# A nanobody against a Caulobacteraceae head decoration protein

The starting design is a nanobody that sets all three CDR loops and part of its framework against a head decoration protein from Caulobacteraceae. Every structure and binding outcome described here is computed rather than measured.

Target sequence: MDVVKFTKPRTEGDLIAMELEPNYCRDEVTYLAGSGSIRAIAQFAVLGAILTGTPTVSAAAAVSPNGGTPGNGAVGSLTADAGAMEGVYQVLIIEPAANGGTFEVQRPDGTVDGAGVIGTAYNGMINFTLADGANDFVSGDRIAITVDYPLTGARKFAAIDFSAANGLQNAAGIAPKAYSVPDGSDLTGVALRRGPMLVRAEELAWPAGATADQKAGATAQLASLGIVVRTSG

Starting nanobody: QVQLQESGGGLVQPGGSLRLSCIASGRTSNISVTGWFRQVPGKERTFVSGIWWNSRRTYYVNSVKGRFTISRDRAKNTVYLQMNSLKPEDTAVYYCAALDWLDEKRYWGQGTQVTVSS

Computed backbone of the complex, before any changes:
């Protein structure tokens, strides 16, 4: 005789170990319509969001490590590509301006966007030319560049899709329950959108075939929202 | 296991400033997040601001952004709330909270009264 197994439905408490304030951490969001069929969103799915609208970009003044005086060259011709990752990029000076002037651009999730040369156009998710100034940049100088998307136009959420290029490839939240989004019609639902929050790694739902590196990257993106993923001991 | 004690409340005129302190004691090594809540009598306690203990990442409700600043001093096990440009609607009892990741519990202080009136 087969044993009939009753599996208790999972609750948010199975995912969320701690959160500072539930009403602060959640938003009502638009879940993306099915295309040709119902779009299933699994309970505790890691979500991506389609980034819409023209992003705005801004550069902060450079800072130097250990309180030193940074270079003062300007960031010119600053733009972001459509679908560029939202958040704070870091332009990290590797070689001083006196020694050829090289830098690395780091994305908000800590991955590398690319490398560039002071005075030469840089093109990645963000685009700019870093000028040399009267005060030369030195190794370790950083410039923060912020990419923001306007609130006009609803972002649409779906299960993270690592093969996408429209924003769905980047973690933007977690579904607290399963959703069945009708073919051709968006659905209003709830998403965990920010922390301070601690979630249990083993409860997250991932796309089939997600690699360890993809999960690690998405976990870092969730941490940038204040959603910290923990493996239970 | 964690004890929290607030101080720094008082009476202040609109536009004035106060600095709240919250000292943590007891088993504090597993505190991960601290924050401030406030309560008007007859209403629910509401979130004001939070800070990660180790990373300094901060959070604010919109009604206090640009006026309030949360910070912490790890050597003193203390979290602060600098409140500037105070308004009558900021009048409340302010509570410190801490989340302990080991026992997965939230701890509260006893509260400190802030009164903003002319």
């Amino acid at each position: 005789m087969d044993v009939v197994k009753f599996t208790k439905p999972r609750t948010e408490g199975d995912l969320i170990a701690m959160e500072l304030e539930p009403n602060y951490c959640r938003d009502e969001v638009t879940y993306l319509a099915g295309s040709g069929s119902i779009r299933a969103i699994a309970q505790f799915a890691v979500l991506g969001a389609i980034l819409t609208g023209t992003p705005t970009v801004s550069a902060a003044a450079a800072v130097s490590p250990n309180g030193g005086t940074p270079g003062n060259g300007a960031v010119g011709s600053l733009t972001a590509d459509a679908g560029a990752m939202e958040g704070v990029y870091q332009v990290l000076i590797i070689e001083p301006a006196a020694n050829g002037g090289t830098f690395e651009v780091q994305r908000p999730d800590g991955t590398v966007d690319g490398a560039g040369v002071i005075g030469t156009a840089y093109n990645g998710m963000i685009n700019f030319t870093l000028a040399d100034g009267a005060n030369d940049f030195v190794s370790g100088d950083r410039i923060a560049i912020t990419v923001d998307y306007p609130l006009t136009g609803a972002r649409k959420f779906a299960a993270i899709d690592f093969s996408a290029a429209n924003g769905l490839q980047n973690a933007a939240g977690i579904a607290p329950k399963a959703y069945s989004v009708p073919d051709g019609s968006d659905l209003t639902g709830v998403a965990l959108r920010r922390g301070p929050m601690l979630v249990r790694a083993e409860e997250l739902a991932w796309p089939a075939g997600a690699t360890a590196d993809q999960k690690a990257g998405a976990t870092a993106q969730l941490a940038s929202l204040g959603i910290v993923v923990r493996t239970s001991g | 296991q964690v004890q929290l004690q607030e101080s720094g409340g008082g009476l202040v005129q609109p536009g004035g400033s106060l600095r709240l302190s919250c000292i943590a004691s007891g088993r504090t090594s597993n505190i991960s997040v601290t924050g401030w809540f406030r309560q008007v009598p007859g209403k629910e306690r509401t979130f004001v601001s939070g800070i990660w203990w180790n990373s300094r990442r901060t959070y604010y409700v919109n009604s206090v952004k640009g006026r309030f600043t949360i910070s912490r001093d790890r050597a003193k096990n203390t979290v602060y709330l600098q409140m500037n440009s105070l308004k009558p609607e900021d009048t409340a009892v302010y509570y410190c909270a801490a989340l302990d990741w080991l026992d997965e519990k939230r701890y509260w202080g006893q509260g400190t009264q802030v009164t903003v009136s002319s």

Numbering runs sequentially along each chain, with no antibody scheme, and residues belong to the nanobody unless marked as the target's.

Target L20 lies among V33, F37, F47, L99 and R106, while V33, W52 and Y59 gather around target P196. From CDR3, W101 covers target M18, L198 and V228, and E104 forms salt bridges with target R200 and R230.

## CDR2 and the surface around target P196

The first variant combines W52F, S55T and R57Q. W52 rests on target P196, G226 and V228, R57 leans on target S224, and S55 has no lasting contact. The mutations are predicted to stabilize the complex, and all three pass into the running best.

F52 keeps the same partners with a smaller ring, Q57 hydrogen-bonds to the backbone of target S224, and T55 stays free. Nearby, Y59 now bonds to the backbone of target G226. Added polar contacts with little loss of packing may explain the gain, though no mutation can be credited alone.

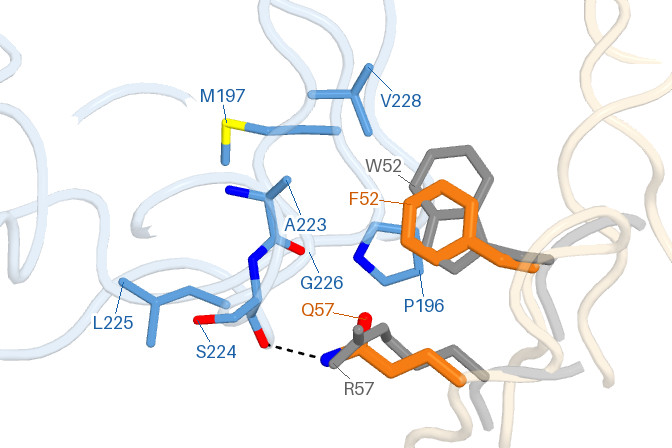
W52F and R57Q, with old side chains in gray, new ones in orange, and target residues including P196, S224 and V228 in blue. Throughout, dashed lines are the polar contacts of just the one model drawn; the text counts only contacts that most of the models share.

Next come G35E, G50K and Y59L. Both glycines graze target L20, while Y59 lies against target Y24, G195 and P196 in addition to making its hydrogen bond. This variant is predicted to destabilize the complex severely. It has no reliable placement, so its contacts are unknown, but long charged side chains plausibly fit poorly beside a nonpolar leucine.

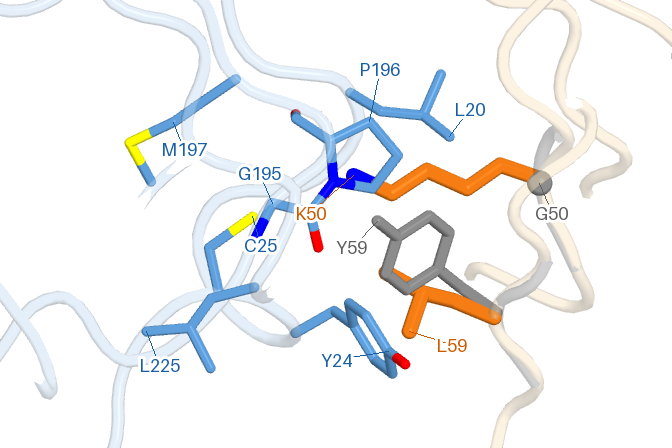
Y59L and G50K, overlaid on the earlier pose near target L20, Y24 and P196.

## The CDR2 aromatics and the CDR3 contacts

Y59W with E104R changes both the tyrosine on target P196 and the glutamate that touches target M18 and pairs with target R200 and R230. Strong destabilization is predicted, and the binding geometry becomes uncertain. An arginine facing two others would be expected to repel them, and tryptophan may be too broad for the tyrosine's place.

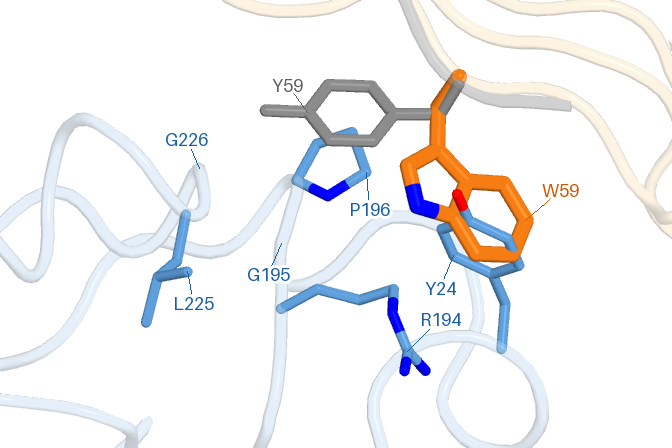
Y59W, set on the earlier pose beside target Y24, P196 and G226.

Another variant replaces the same packing ring and salt-bridging acid, through Y59N and E104D. It too is predicted to destabilize the complex greatly, leaving no dependable pose. Keeping the negative charge is therefore not enough in this combination. Aspartate may fall short of the target arginines, or losing the ring may be costly by itself.

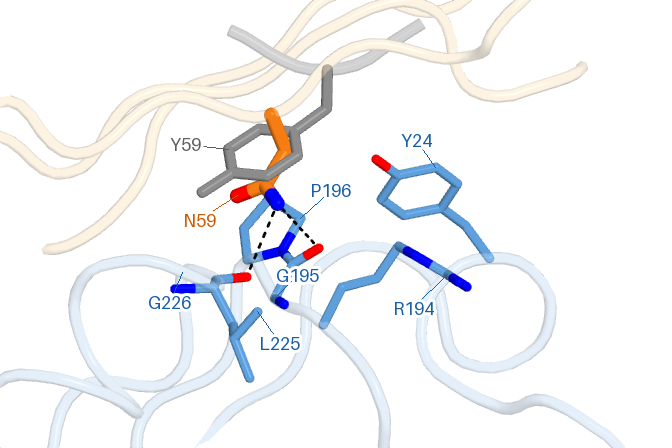
Y59N with target Y24, G195, P196 and G226.

Y59G, W101Q and R106W alter that tyrosine and two CDR3 contacts. In the running best, W101 lies over target M18, M197, L198 and V228 and bonds through its backbone to target R230, while R106 hydrogen-bonds to the backbone of target E19 and L20. The set is predicted to destabilize the complex sharply. No clear arrangement emerges, probably because much nonpolar surface disappears along with the arginine's hydrogen-bond donors.

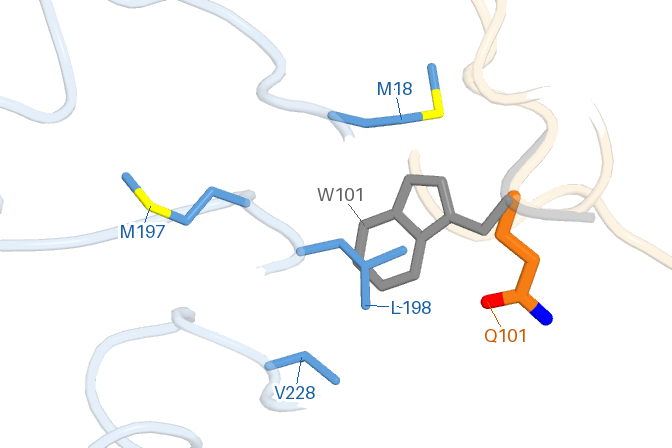
W101Q, superimposed on the earlier pose with target M18, M197, L198 and V228.

F52N, Y59D and D100M replace both rings on target P196 and an aspartate that only brushes target M18. The prediction is a heavily destabilized complex with no settled orientation. Small polar groups are likely poor substitutes here, since aromatic faces pack well against proline.

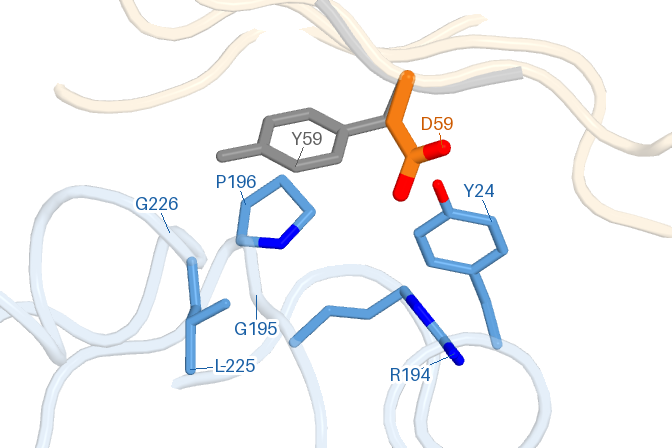
Y59D, placed on the earlier pose near target Y24, G195 and P196.

## Around target M18, E19 and L20

The next variant carries V33Q, L99H and R106W. V33 spans target L20 and P196, L99 lies along target M18, E19 and L20, and R106 holds the backbone of that stretch. Together the mutations are predicted to destabilize the complex greatly, and new contacts cannot be assigned. A reasonable inference is that glutamine and histidine make the surroundings of target L20 too polar, while tryptophan cannot reproduce the arginine's bonds.

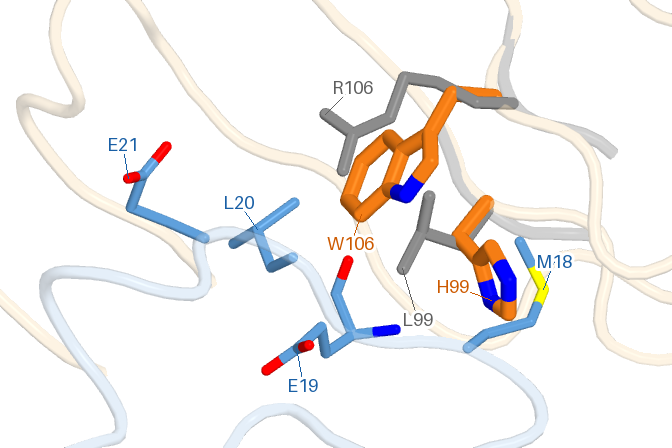
R106W and L99H, overlaid on the earlier pose along target M18 to E21.

G35I and F52S act on the glycine at the edge of target L20 and the ring over target P196, G226 and V228. A large destabilization is predicted, without a trustworthy pose. Isoleucine may crowd a tight space despite being nonpolar, and serine would cover little of the surface that phenylalanine buries.

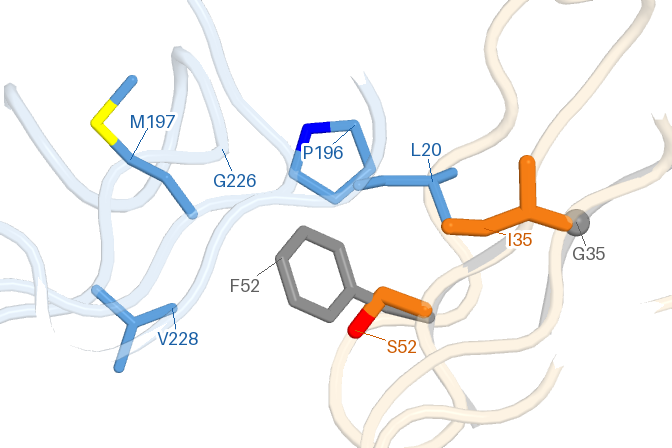
F52S and G35I, set on the earlier pose with target L20, P196 and V228.

Y59G, L99M and D100N change the tyrosine against target Y24 and P196, the leucine along target M18 to L20, and the aspartate skirting target M18. This combination is predicted to destabilize the complex severely, leaving its geometry unresolved. The two CDR3 mutations are chemically mild, so the missing ring is the likeliest cause, although it is not isolated.

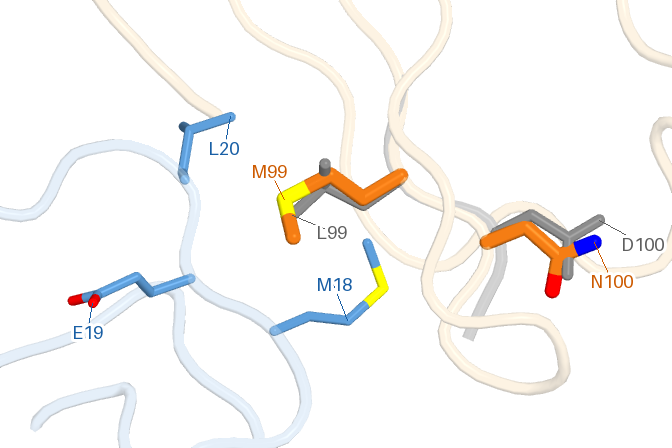
L99M and D100N, superimposed on the earlier pose beside target M18, E19 and L20.

L99N, W101F and E104W replace three side chains that all meet target M18, including the partner of target R200 and R230. Here too the mutations are predicted to destabilize the complex greatly, and no firm placement results. Intact CDR2 rings evidently cannot compensate. The loss of the salt bridges and a reshaped cover over target M18 could both contribute.

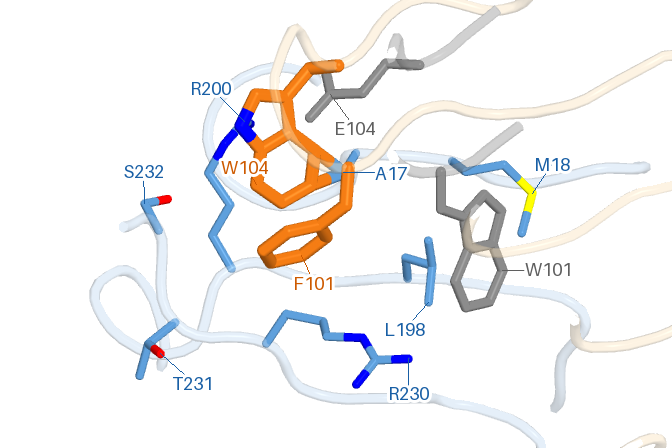
W101F and E104W with target M18, L198, R200 and R230.

W101Y and R106V exchange the indole over target M18, M197, L198 and V228 and the arginine bonded to target E19 and L20. The complex is predicted to be strongly destabilized, with no contacts that can be trusted. Valine's side chain cannot donate hydrogen bonds, and tyrosine, like phenylalanine and glutamine before it, may cover too little of the tryptophan's patch.

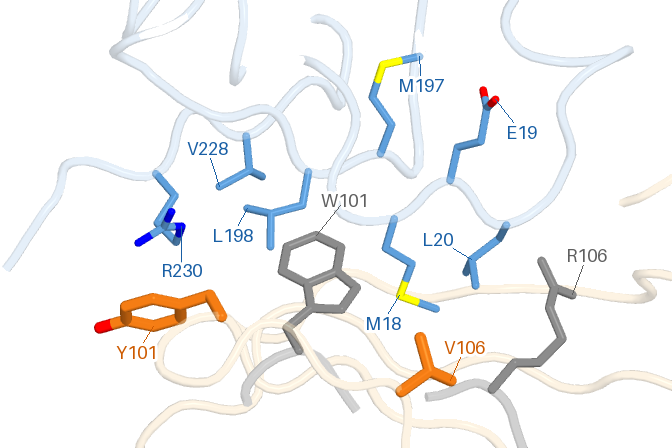
W101Y and R106V near target M18, E19, L20 and L198.

## CDR1 and the rim of the interface

S32N and T34A alter two CDR1 residues that make no persistent contact with the target. The pair is predicted to stabilize the complex, and both mutations join the running best. N32 remains out of contact, and A34 only grazes target L20. These contacts do not explain the gain, which might come from a change in how the loop sits.

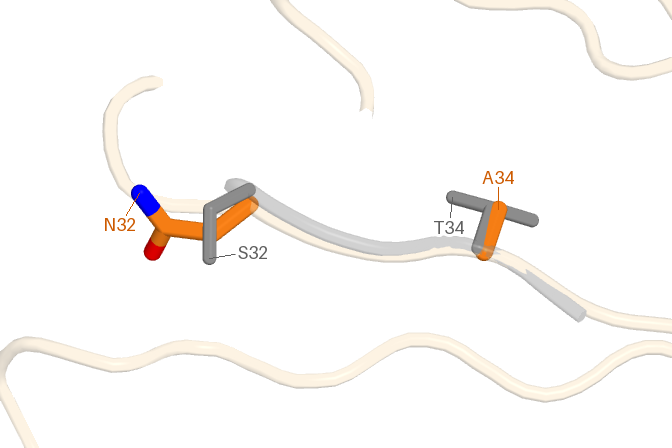
T34A and S32N, with no target residue close enough to be drawn.

In N30D with D100E, the original asparagine has no regular partner and the aspartate lightly touches target M18. Predicted stability is essentially unchanged, so neither mutation is carried forward. D30 stays free, E100 keeps the glancing contact, and W101 picks up target M197, a contact absent from the current running best. Both positions probably lie far enough out to tolerate modest changes.

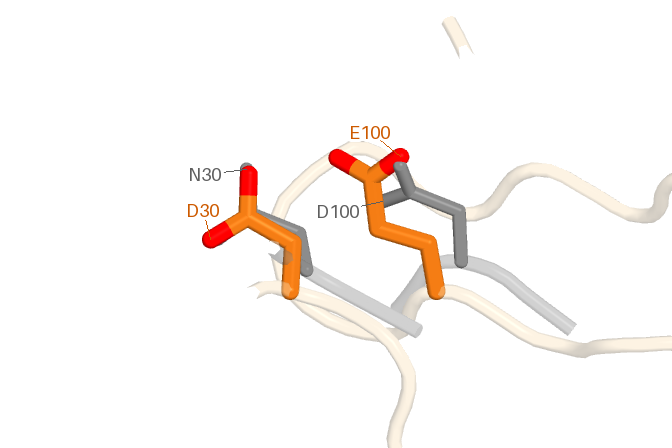
D100E and N30D, with no target residue within drawing range.

## The side chains flanking target L20 and P196

G35P, Y59R and L99R come next. In the running best, G35 skims target L20, L99 rests on target M18 and L20, and Y59 covers target Y24, G195 and P196, now without its hydrogen bond. The variant is predicted to destabilize the complex sharply and has no credible pose. Two new charges would be expensive to bury, and proline may distort the nanobody's backbone.

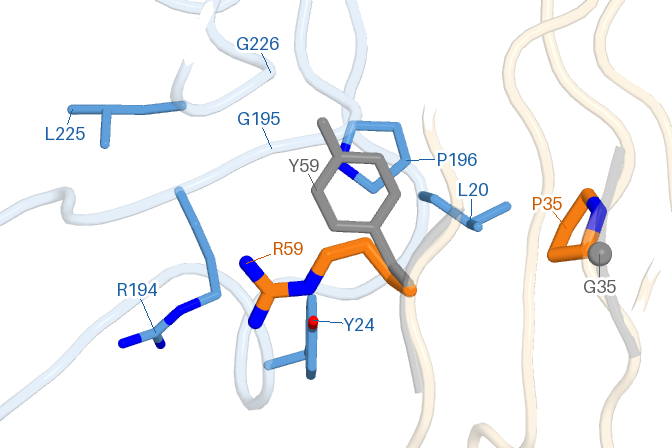
Y59R and G35P, overlaid on the earlier pose near target L20, Y24 and P196.

F52M, Y59R and R106G change the two rings on target P196 and the arginine that touches target L20 while bonding to the backbone there. Severe destabilization is predicted, again with no well-defined arrangement. Flexible chains probably replace flat rings poorly, and glycine has no side chain to reach the target backbone.

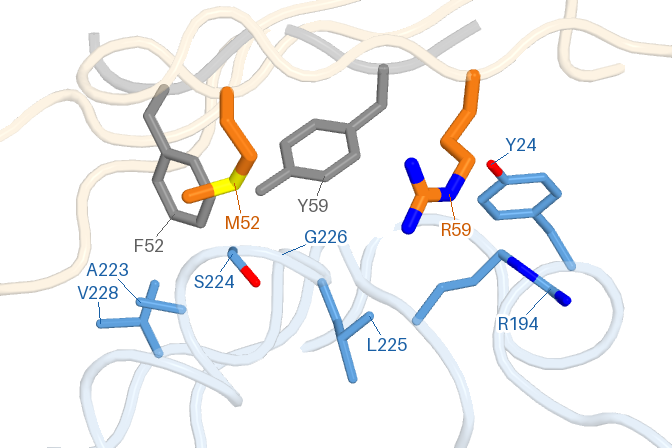
Y59R and F52M with target Y24, R194, G226 and V228.

## What this target wants from a binder

The best design overall carries S32N, T34A, W52F, S55T and R57Q. Together they are predicted to stabilize the complex greatly relative to the start, with moderate confidence in the modelled interface.

Final nanobody: QVQLQESGGGLVQPGGSLRLSCIASGRTSNINVAGWFRQVPGKERTFVSGIFWNTRQTYYVNSVKGRFTISRDRAKNTVYLQMNSLKPEDTAVYYCAALDWLDEKRYWGQGTQVTVSS

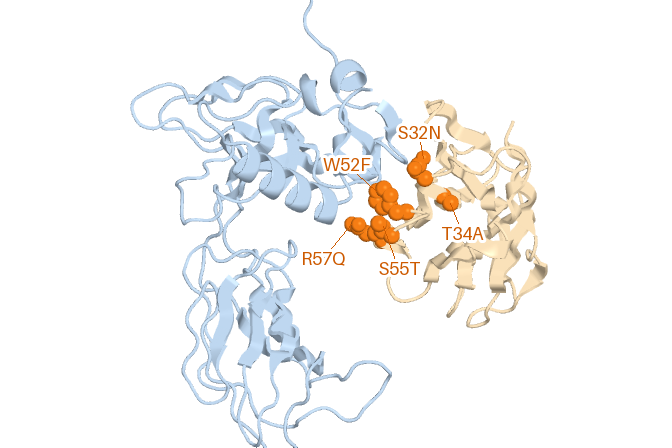
The whole final complex, with the target in pale blue, the nanobody in pale orange, and side chains that differ from the start as orange spheres.

The predictions favor a nonpolar enclosure for target L20, supplied by V33, F37, F47 and L99, and aromatic rings against target P196, supplied by F52 and Y59. In CDR3 they favor a broad tryptophan at 101 over target M18, L198 and V228, a glutamate at 104 facing target R200 and R230, and an arginine at 106 bonding to the backbone of target E19 and L20. Glutamine at 57 adds a hydrogen bond to the backbone of target S224.

They disfavor variants that replace Y59, enlarge G35 or G50, put polar or charged groups into the nonpolar center, or give up the CDR3 salt bridges and hydrogen bonds. Because every variant combines mutations, each preference for a single position remains an inference. The predicted gains come from modest changes in CDR1 and CDR2 that preserve the chemistry of the central contacts.